# Design review: a minibinder against a DUF2479 domain-containing protein

An arginine on one of the target's strands marks this site, lying where the binder's helix and pairing strand both reach it. The target is a DUF2479 domain-containing protein from Weissella cibaria, possibly a single domain of it, and the binder has 84 residues. All structures here are computed, so every effect on binding is a prediction rather than a measurement.

Target sequence: MKYDVISSFSLNGKTEVTLDVAVTDMPTYTAAIDADGNLFKVLRFTFPKTSGIPNASLVLEGIYKGNRIELLN

Starting binder: PSVEDQIKDFFLDDFGVEAEVIKESEYSYKVKFEPGKIEYPGGYLAYSAFAKIEGDNIWVRIYIKNKKGIELEHNYIWPKEPEN

Predicted complex (target, then binder):
Amino acid sequence: MKYDVISSFSLNGKTEVTLDVAVTDMPTYTAAIDADGNLFKVLRFTFPKTSGIPNASLVLEGIYKGNRIELLN
Amino acid sequence: PSVEDQIKDFFLDDFGVEAEVIKESEYSYKVKFEPGKIEYPGGYLAYSAFAKIEGDNIWVRIYIKNKKGIELEHNYIWPKEPEN
């Protein structure tokens, strides 16, 4: 399934990506592919505390850059 | 690995910091690390955390604060590995 990336930041060789999808609408994924076909492992699920339903965020192994990502099981 | 080790490994892997993990109950852990070592975008510095087991997952909540004193939470969830 493909998603638009709202934002990302990298820390200590990992990248946190926030996707244009509500956290309640996104199934569990294990891998990600960028626009160039590079494969990234999905390490964990993350989100900030908010008063509403937050967007879904993931921690990827490695440095991801881009605005669109494909997530795989 | 023990749950304590899995939590320590998370802090080392994701942030490059050493954490002390103290089991407080069957499901909950106090986490200590040097305040200000972990920085998030927008100038937010981590100052406190705790961890818990929920079902088959480890949950870590990290509390962060910027220079204006605005406080936020960042939650991390991943599958717990079996203890050997």

That arginine is target Arg44, initially contacted by binder Phe10, Asp14, Tyr76 and Trp78. The binder's sixth strand pairs backbone to backbone with target Phe45, Phe47 and Lys49. Its first helix meets target Leu11, Asn12 and Lys14, while binder Tyr40 and Pro41 rest against target Phe9. Each variant is made from the best design so far and compared with it.

## D14L

Swap in D14L and the design ends up a weaker predicted binder. Asp14, on the binder's first helix, forms a salt bridge with target Arg44. Leucine is similar in size but uncharged, and with it the binder cannot be placed reliably on the target. Losing the charge pair is the likely cause, and the starting design stays.

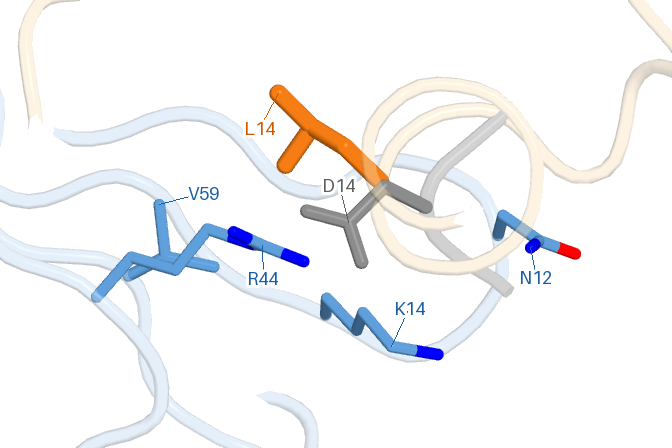
D14L near target Asn12, Lys14, Arg44 and Val59, with the old side chain in gray, the new one in orange and target residues in blue. Each close-up shows one of several predicted models, with close polar atoms joined by dashes; some don't hold up in repeat predictions, and the text doesn't count them.

## H74R

Here H74R raises predicted binding. On the binder's sixth strand, His74 hydrogen-bonds to target Glu16 and Thr46 and lies against the glutamate. Arginine keeps the bond to Thr46, forms a salt bridge with Glu16 and extends over target Phe47 and Pro48. Binder Tyr76 also gains contact with that glutamate. A long, positive side chain probably suits the nearby acid better than a mostly neutral histidine does. The mutation is carried forward.

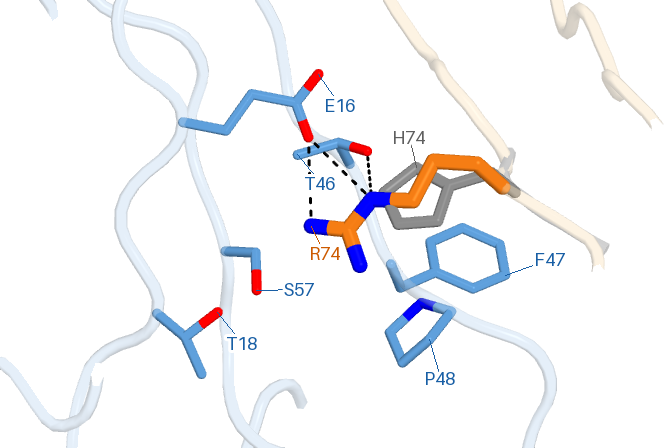
H74R among target Glu16, Thr46, Phe47 and Pro48.

## W59Y

The computed verdict on the W59Y variant is inconsequential. Trp59, on the binder's fifth strand, rests against target Phe47, which the smaller tyrosine hardly reaches. Binder Ile77 shifts its packing from target Phe47 to Phe45, and binder Glu73 loses its backbone hydrogen bond with target Lys49. The interface appears to absorb these rearrangements, and Trp59 is retained.

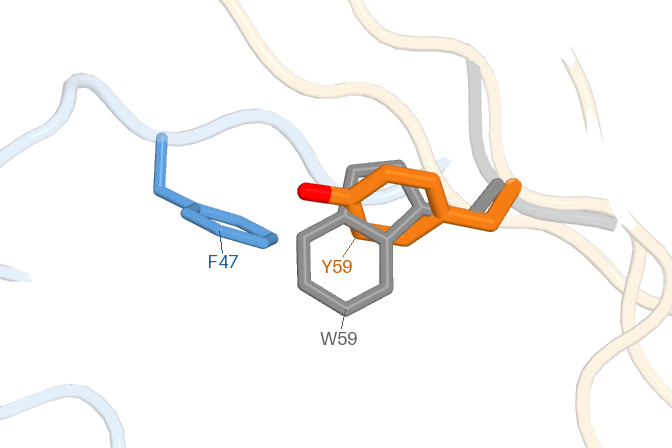
W59Y beside target Phe47.

## D14T

With D14T swapped in, predicted binding ends up much weaker. The salt bridge from binder Asp14 to target Arg44 is no longer possible, and the variant has no dependable bound arrangement. Threonine's hydroxyl is presumably a poor substitute for a carboxylate, and its branching near the backbone may also strain the helix. Asp14 stays.

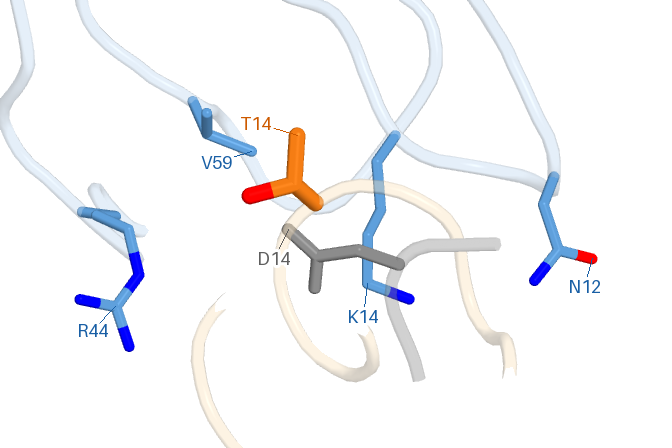
D14T with target Asn12, Lys14, Arg44 and Val59.

## L12M

Here L12M keeps modelled binding steady. In the best design so far, Leu12 on the binder's first helix only grazes target Asn12. Met12 makes a backbone hydrogen bond to it, while binder Glu73 loses its backbone bond with target Lys49. The two changes may offset each other, and neither involves the methionine side chain directly. The mutation is not kept.

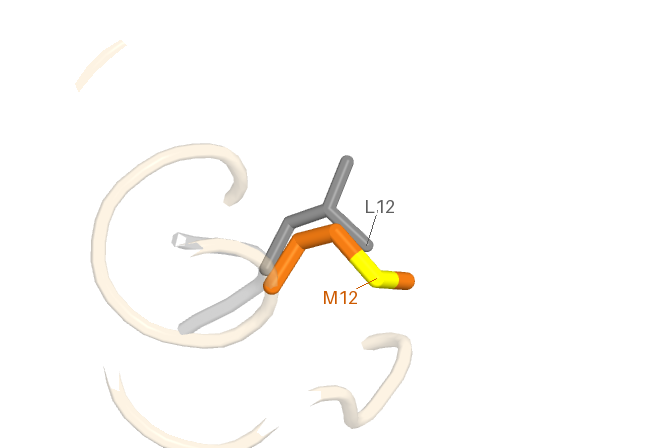
L12M, with no target residue near enough to be drawn.

## D14R

For the D14R variant, the predicted verdict is strongly detrimental. Where binder Asp14 pairs with target Arg44, the mutation puts one positive charge opposite another, with target Lys14 also nearby. Repulsion plausibly adds to the loss of the salt bridge, though the complex is too uncertain to show new contacts. The mutation is dropped.

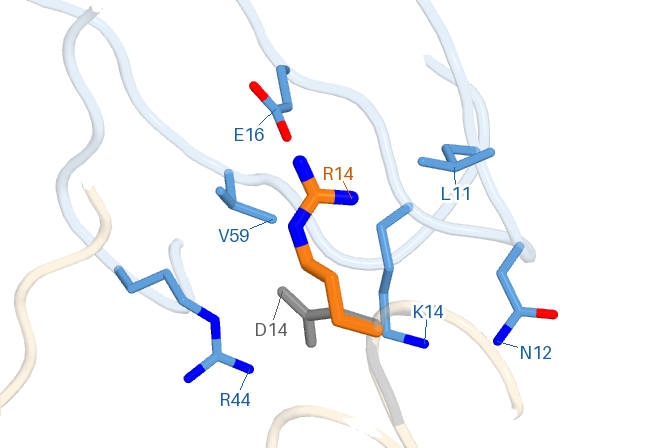
D14R laid onto the earlier design's pose, near target Lys14, Glu16 and Arg44.

## G16Y

Swap in G16Y and the binder is expected to hold far more weakly. Binder Gly16 sits in a loop just past the first helix, in marginal contact with target Asn12. With tyrosine there, no trustworthy placement emerges. The loop may need glycine's backbone freedom, or it may lack room for a ring. Gly16 remains.

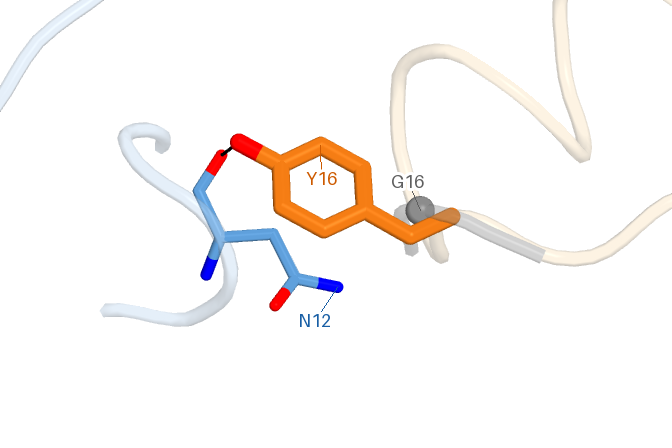
G16Y next to target Asn12.

## D14G

Here D14G sharply lowers predicted binding. Glycine removes the binder side chain that pairs with target Arg44, leaving the docking unresolved, and it may loosen the helix too. Since leucine, threonine, arginine and glycine all do worse, the simplest common explanation is the missing negative charge. Asp14 is kept.

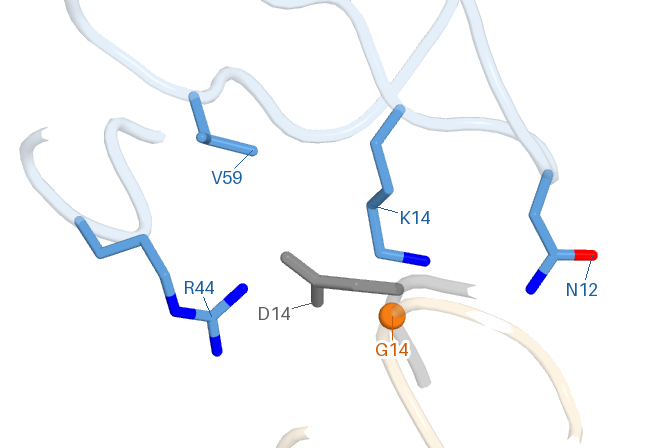
D14G facing target Asn12, Lys14, Arg44 and Val59.

## E39M

The E39M variant is judged inconsequential for predicted binding. Glu39, on the binder's third strand, only brushes target Leu11, and methionine does the same. A hydrophobic side chain could suit a leucine neighbor, but this one apparently sits too far out to benefit. Glu39 stays.

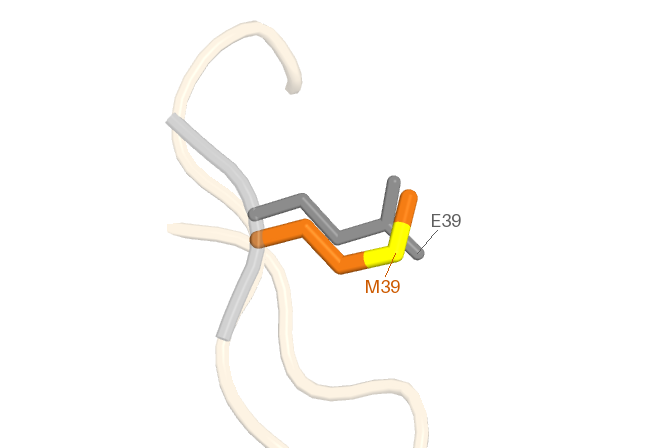
E39M, with no target residue within drawing range.

## I77V

Swap in I77V and the modelled binder performs much like the best design so far. Ile77, on the binder's sixth strand, shares a backbone hydrogen bond with target Phe45 and leans on target Phe47. Valine preserves both contacts. Both residues are branched, hydrophobic and comfortable in strands, which probably explains the tolerance. Ile77 is retained.

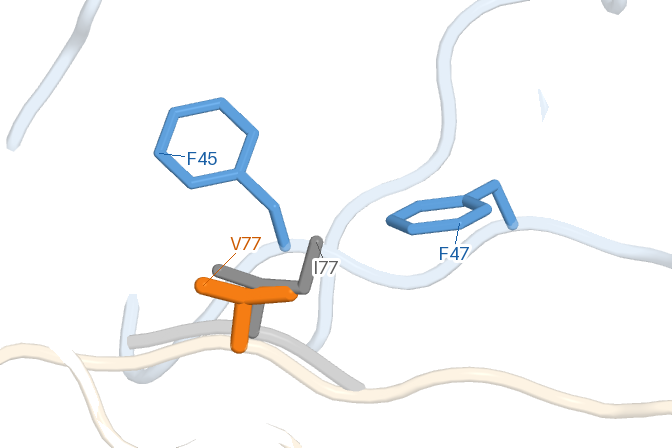
I77V against target Phe45 and Phe47.

## D13W

Here D13W lowers computed binding. Asp13, on the binder's first helix, makes backbone hydrogen bonds to target Asn12 and Lys14, and tryptophan keeps them, so the contacts do not explain the loss. One possibility is that an acid suits the nearby lysine better than a bulky ring does. The mutation is left behind.

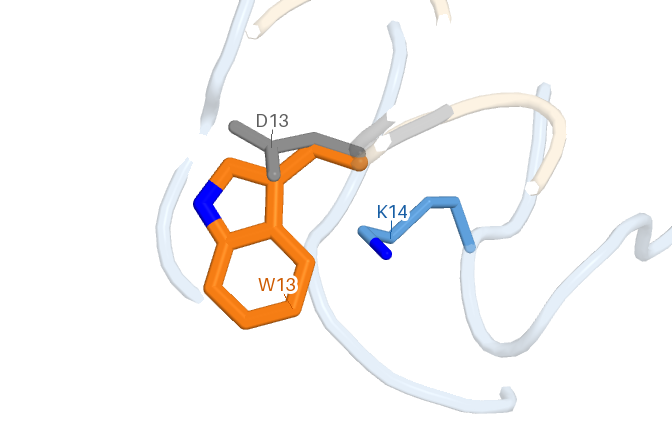
D13W beside target Lys14.

## Y76N

The predicted verdict on the Y76N variant is severely detrimental. Tyr76, on the binder's sixth strand, hydrogen-bonds to target Glu16 and nestles against that residue and target Arg44, Thr46 and Val59. With asparagine, the binder has no well-defined position on the target. A short amide can make hydrogen bonds but probably cannot span this surface. Tyr76 stays.

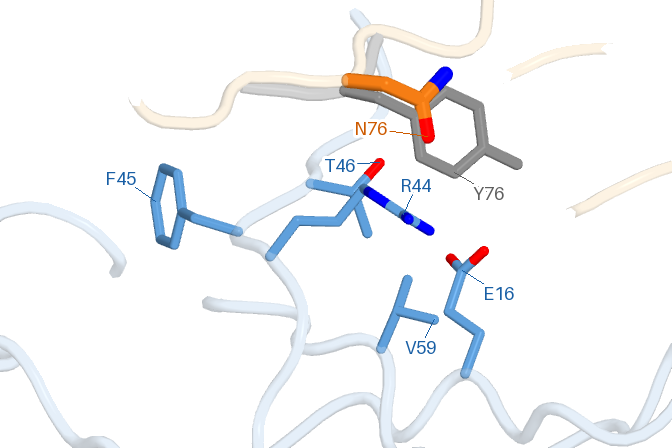
Y76N among target Glu16, Arg44, Thr46 and Val59.

## G16Q

Swapping in G16Q leaves a weaker binder in the prediction. Glutamine in this binder loop presses against target Asn12, which glycine hardly meets, and binder Asp14 gains contact with target Lys14. These added contacts do not account for the decline. Together with G16Y, the result suggests that the loop favors glycine's flexibility or small size, and Gly16 is kept.

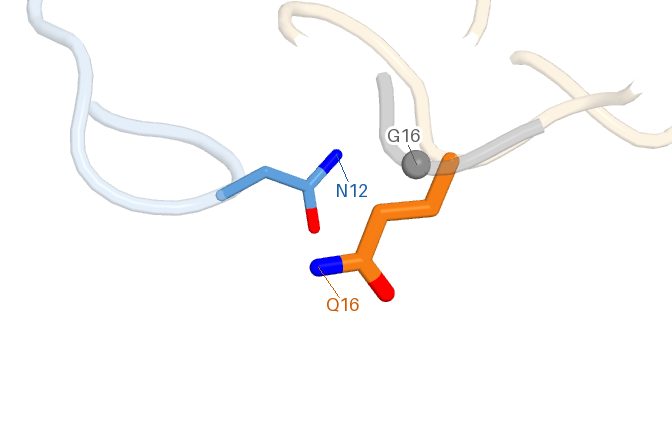
G16Q alongside target Asn12.

## F15Y

Here F15Y greatly lowers expected binding. Phe15, on the binder's first helix, makes a hydrophobic contact with target Leu11. Tyrosine adds only a hydroxyl, yet the variant yields no reliable complex. That group may crowd a tight space or be buried without a hydrogen-bond partner. Phe15 remains.

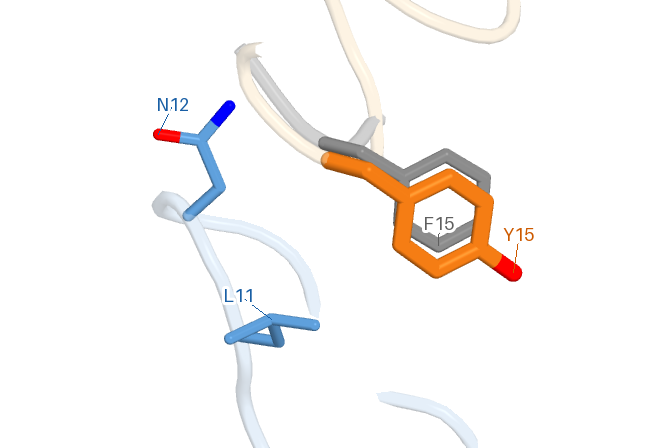
F15Y near target Leu11 and Asn12.

## Y76K

The Y76K variant comes out as highly detrimental to predicted binding. Binder Tyr76 covers target Glu16, Arg44, Thr46 and Val59, whereas lysine leaves the binder's placement in doubt. Lysine could in principle pair with the glutamate, but it would also lie near the arginine. With asparagine also faring badly, the likely need is for tyrosine's broad ring and perhaps its hydroxyl. The mutation is discarded.

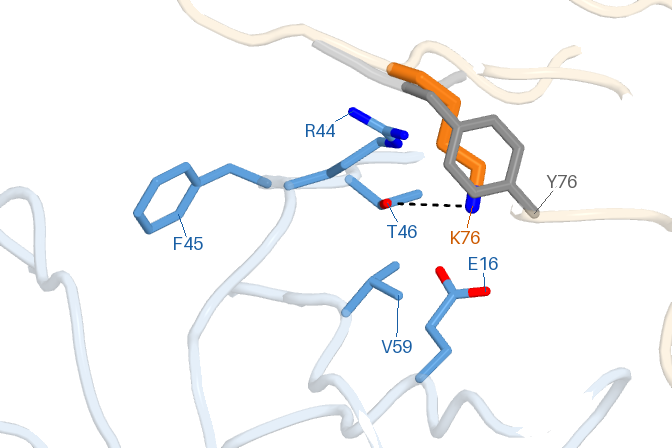
Y76K with target Glu16, Arg44, Thr46 and Val59.

## R74K

Swap in R74K and predicted binding ends up level with the best design so far. Lysine on the binder's sixth strand keeps the salt bridge to target Glu16, but gives up arginine's hydrogen bond to target Thr46 and its packing against target Phe47 and Pro48. This points to the charge pair as the main contribution of the position. Arg74 stays.

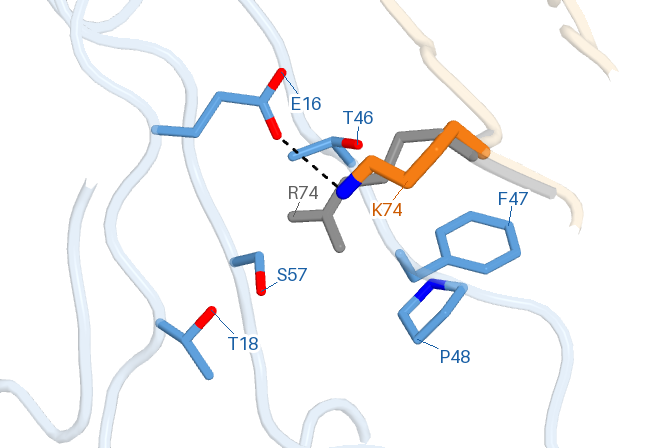
R74K near target Glu16, Thr46, Phe47 and Pro48.

## N75Y

Here N75Y raises predicted binding by a large margin. Asn75, on the binder's sixth strand, hydrogen-bonds through its backbone to target Thr46 and Phe47 and lies against the latter. Tyrosine preserves all of this and extends the packing to target Lys49. Its ring plausibly suits the surface formed by the phenylalanine and the lysine's hydrocarbon stem.

Elsewhere, binder Glu73 gains a salt bridge with target Lys49, binder Asp14 settles against target Arg44, and binder Ile77 adds packing with target Phe45, while binder Trp59 loses its packing with target Phe47. Some of the benefit may come through these shifts. N75Y is carried forward alongside H74R.

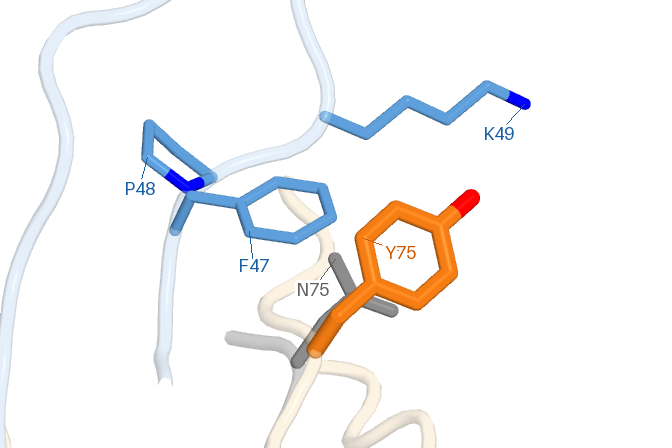
N75Y beside target Phe47, Pro48 and Lys49.

## R74W

For the R74W variant, the computed verdict is detrimental. Like binder Arg74, tryptophan lies against target Phe47 and Pro48, and it adds packing with target Thr46 and Ser57. However, it loses the salt bridge to target Glu16 and the hydrogen bond to the threonine. In line with the lysine result, charge seems to matter more here than surface covered. Arg74 is retained.

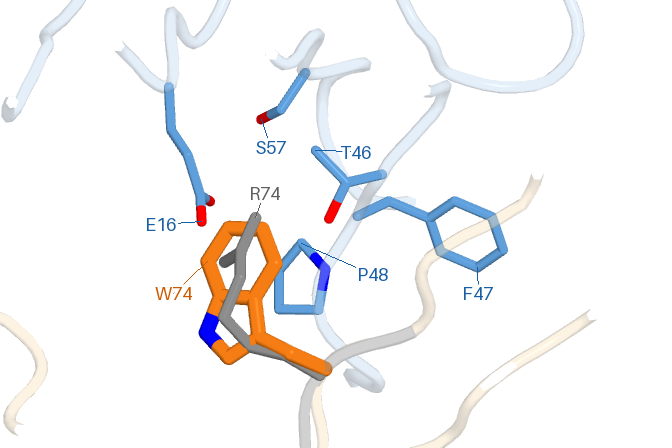
R74W among target Glu16, Thr46, Phe47, Pro48 and Ser57.

## E39V

Swap in E39V and the design is predicted to bind about as well as before. Valine on the binder's third strand only skims target Leu11, just as glutamate does. Methionine behaves similarly, so this position appears peripheral to the interface. The mutation is not adopted.

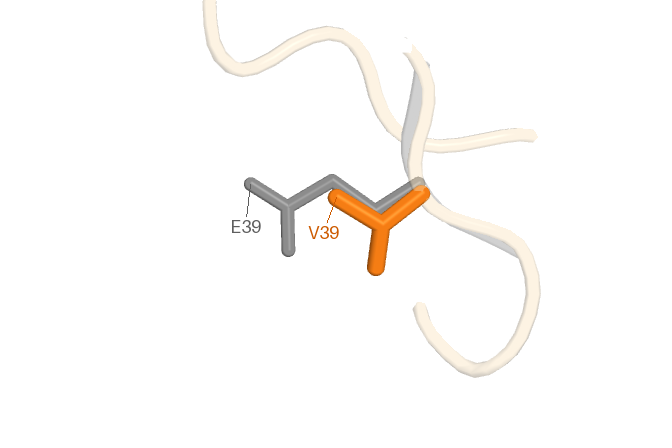
E39V, with no target residue close enough to appear.

## The resulting design

The best design overall is H74R+N75Y. Its predicted binding is far better than that of the starting design, and its interface is modelled with confidence.

Final binder: PSVEDQIKDFFLDDFGVEAEVIKESEYSYKVKFEPGKIEYPGGYLAYSAFAKIEGDNIWVRIYIKNKKGIELERYYIWPKEPEN

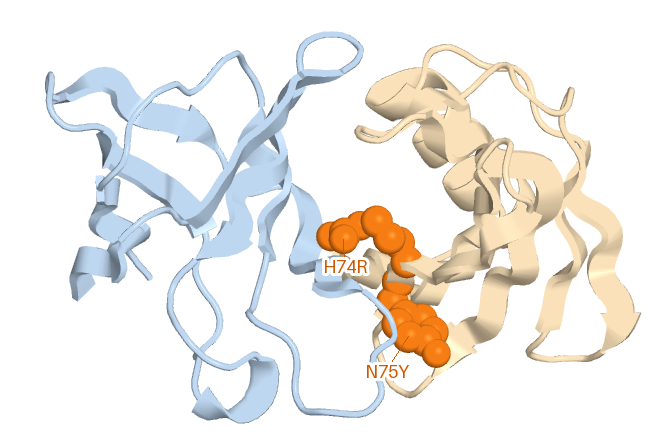
The whole final complex, with the target in pale blue, the binder in pale orange and the side chains changed by H74R+N75Y as orange spheres.

## What this target wants from a binder

The predictions favor a binder strand paired with the target from Phe45 to Lys49. Binder position 74 prefers a positive side chain, arginine or lysine, opposite target Glu16. Tyrosine at binder position 75 covers target Phe47 and Lys49, and tyrosine at 76 spans target Glu16, Thr46 and Val59. Either isoleucine or valine serves at binder position 77.

On the binder's helix, the predictions favor aspartate at 14 opposite target Arg44, phenylalanine at 15 against target Leu11, and glycine at 16 in the loop that follows. Binder positions 12, 39 and 59 tolerate the substitutions tried, without benefit.

The binder changes to avoid, by these predictions, are removing or reversing the charge at 14, placing tryptophan at 13, adding a hydroxyl at 15 or a large side chain at 16, replacing the ring at 76 with a polar chain, and trading the charge at 74 for aromatic bulk.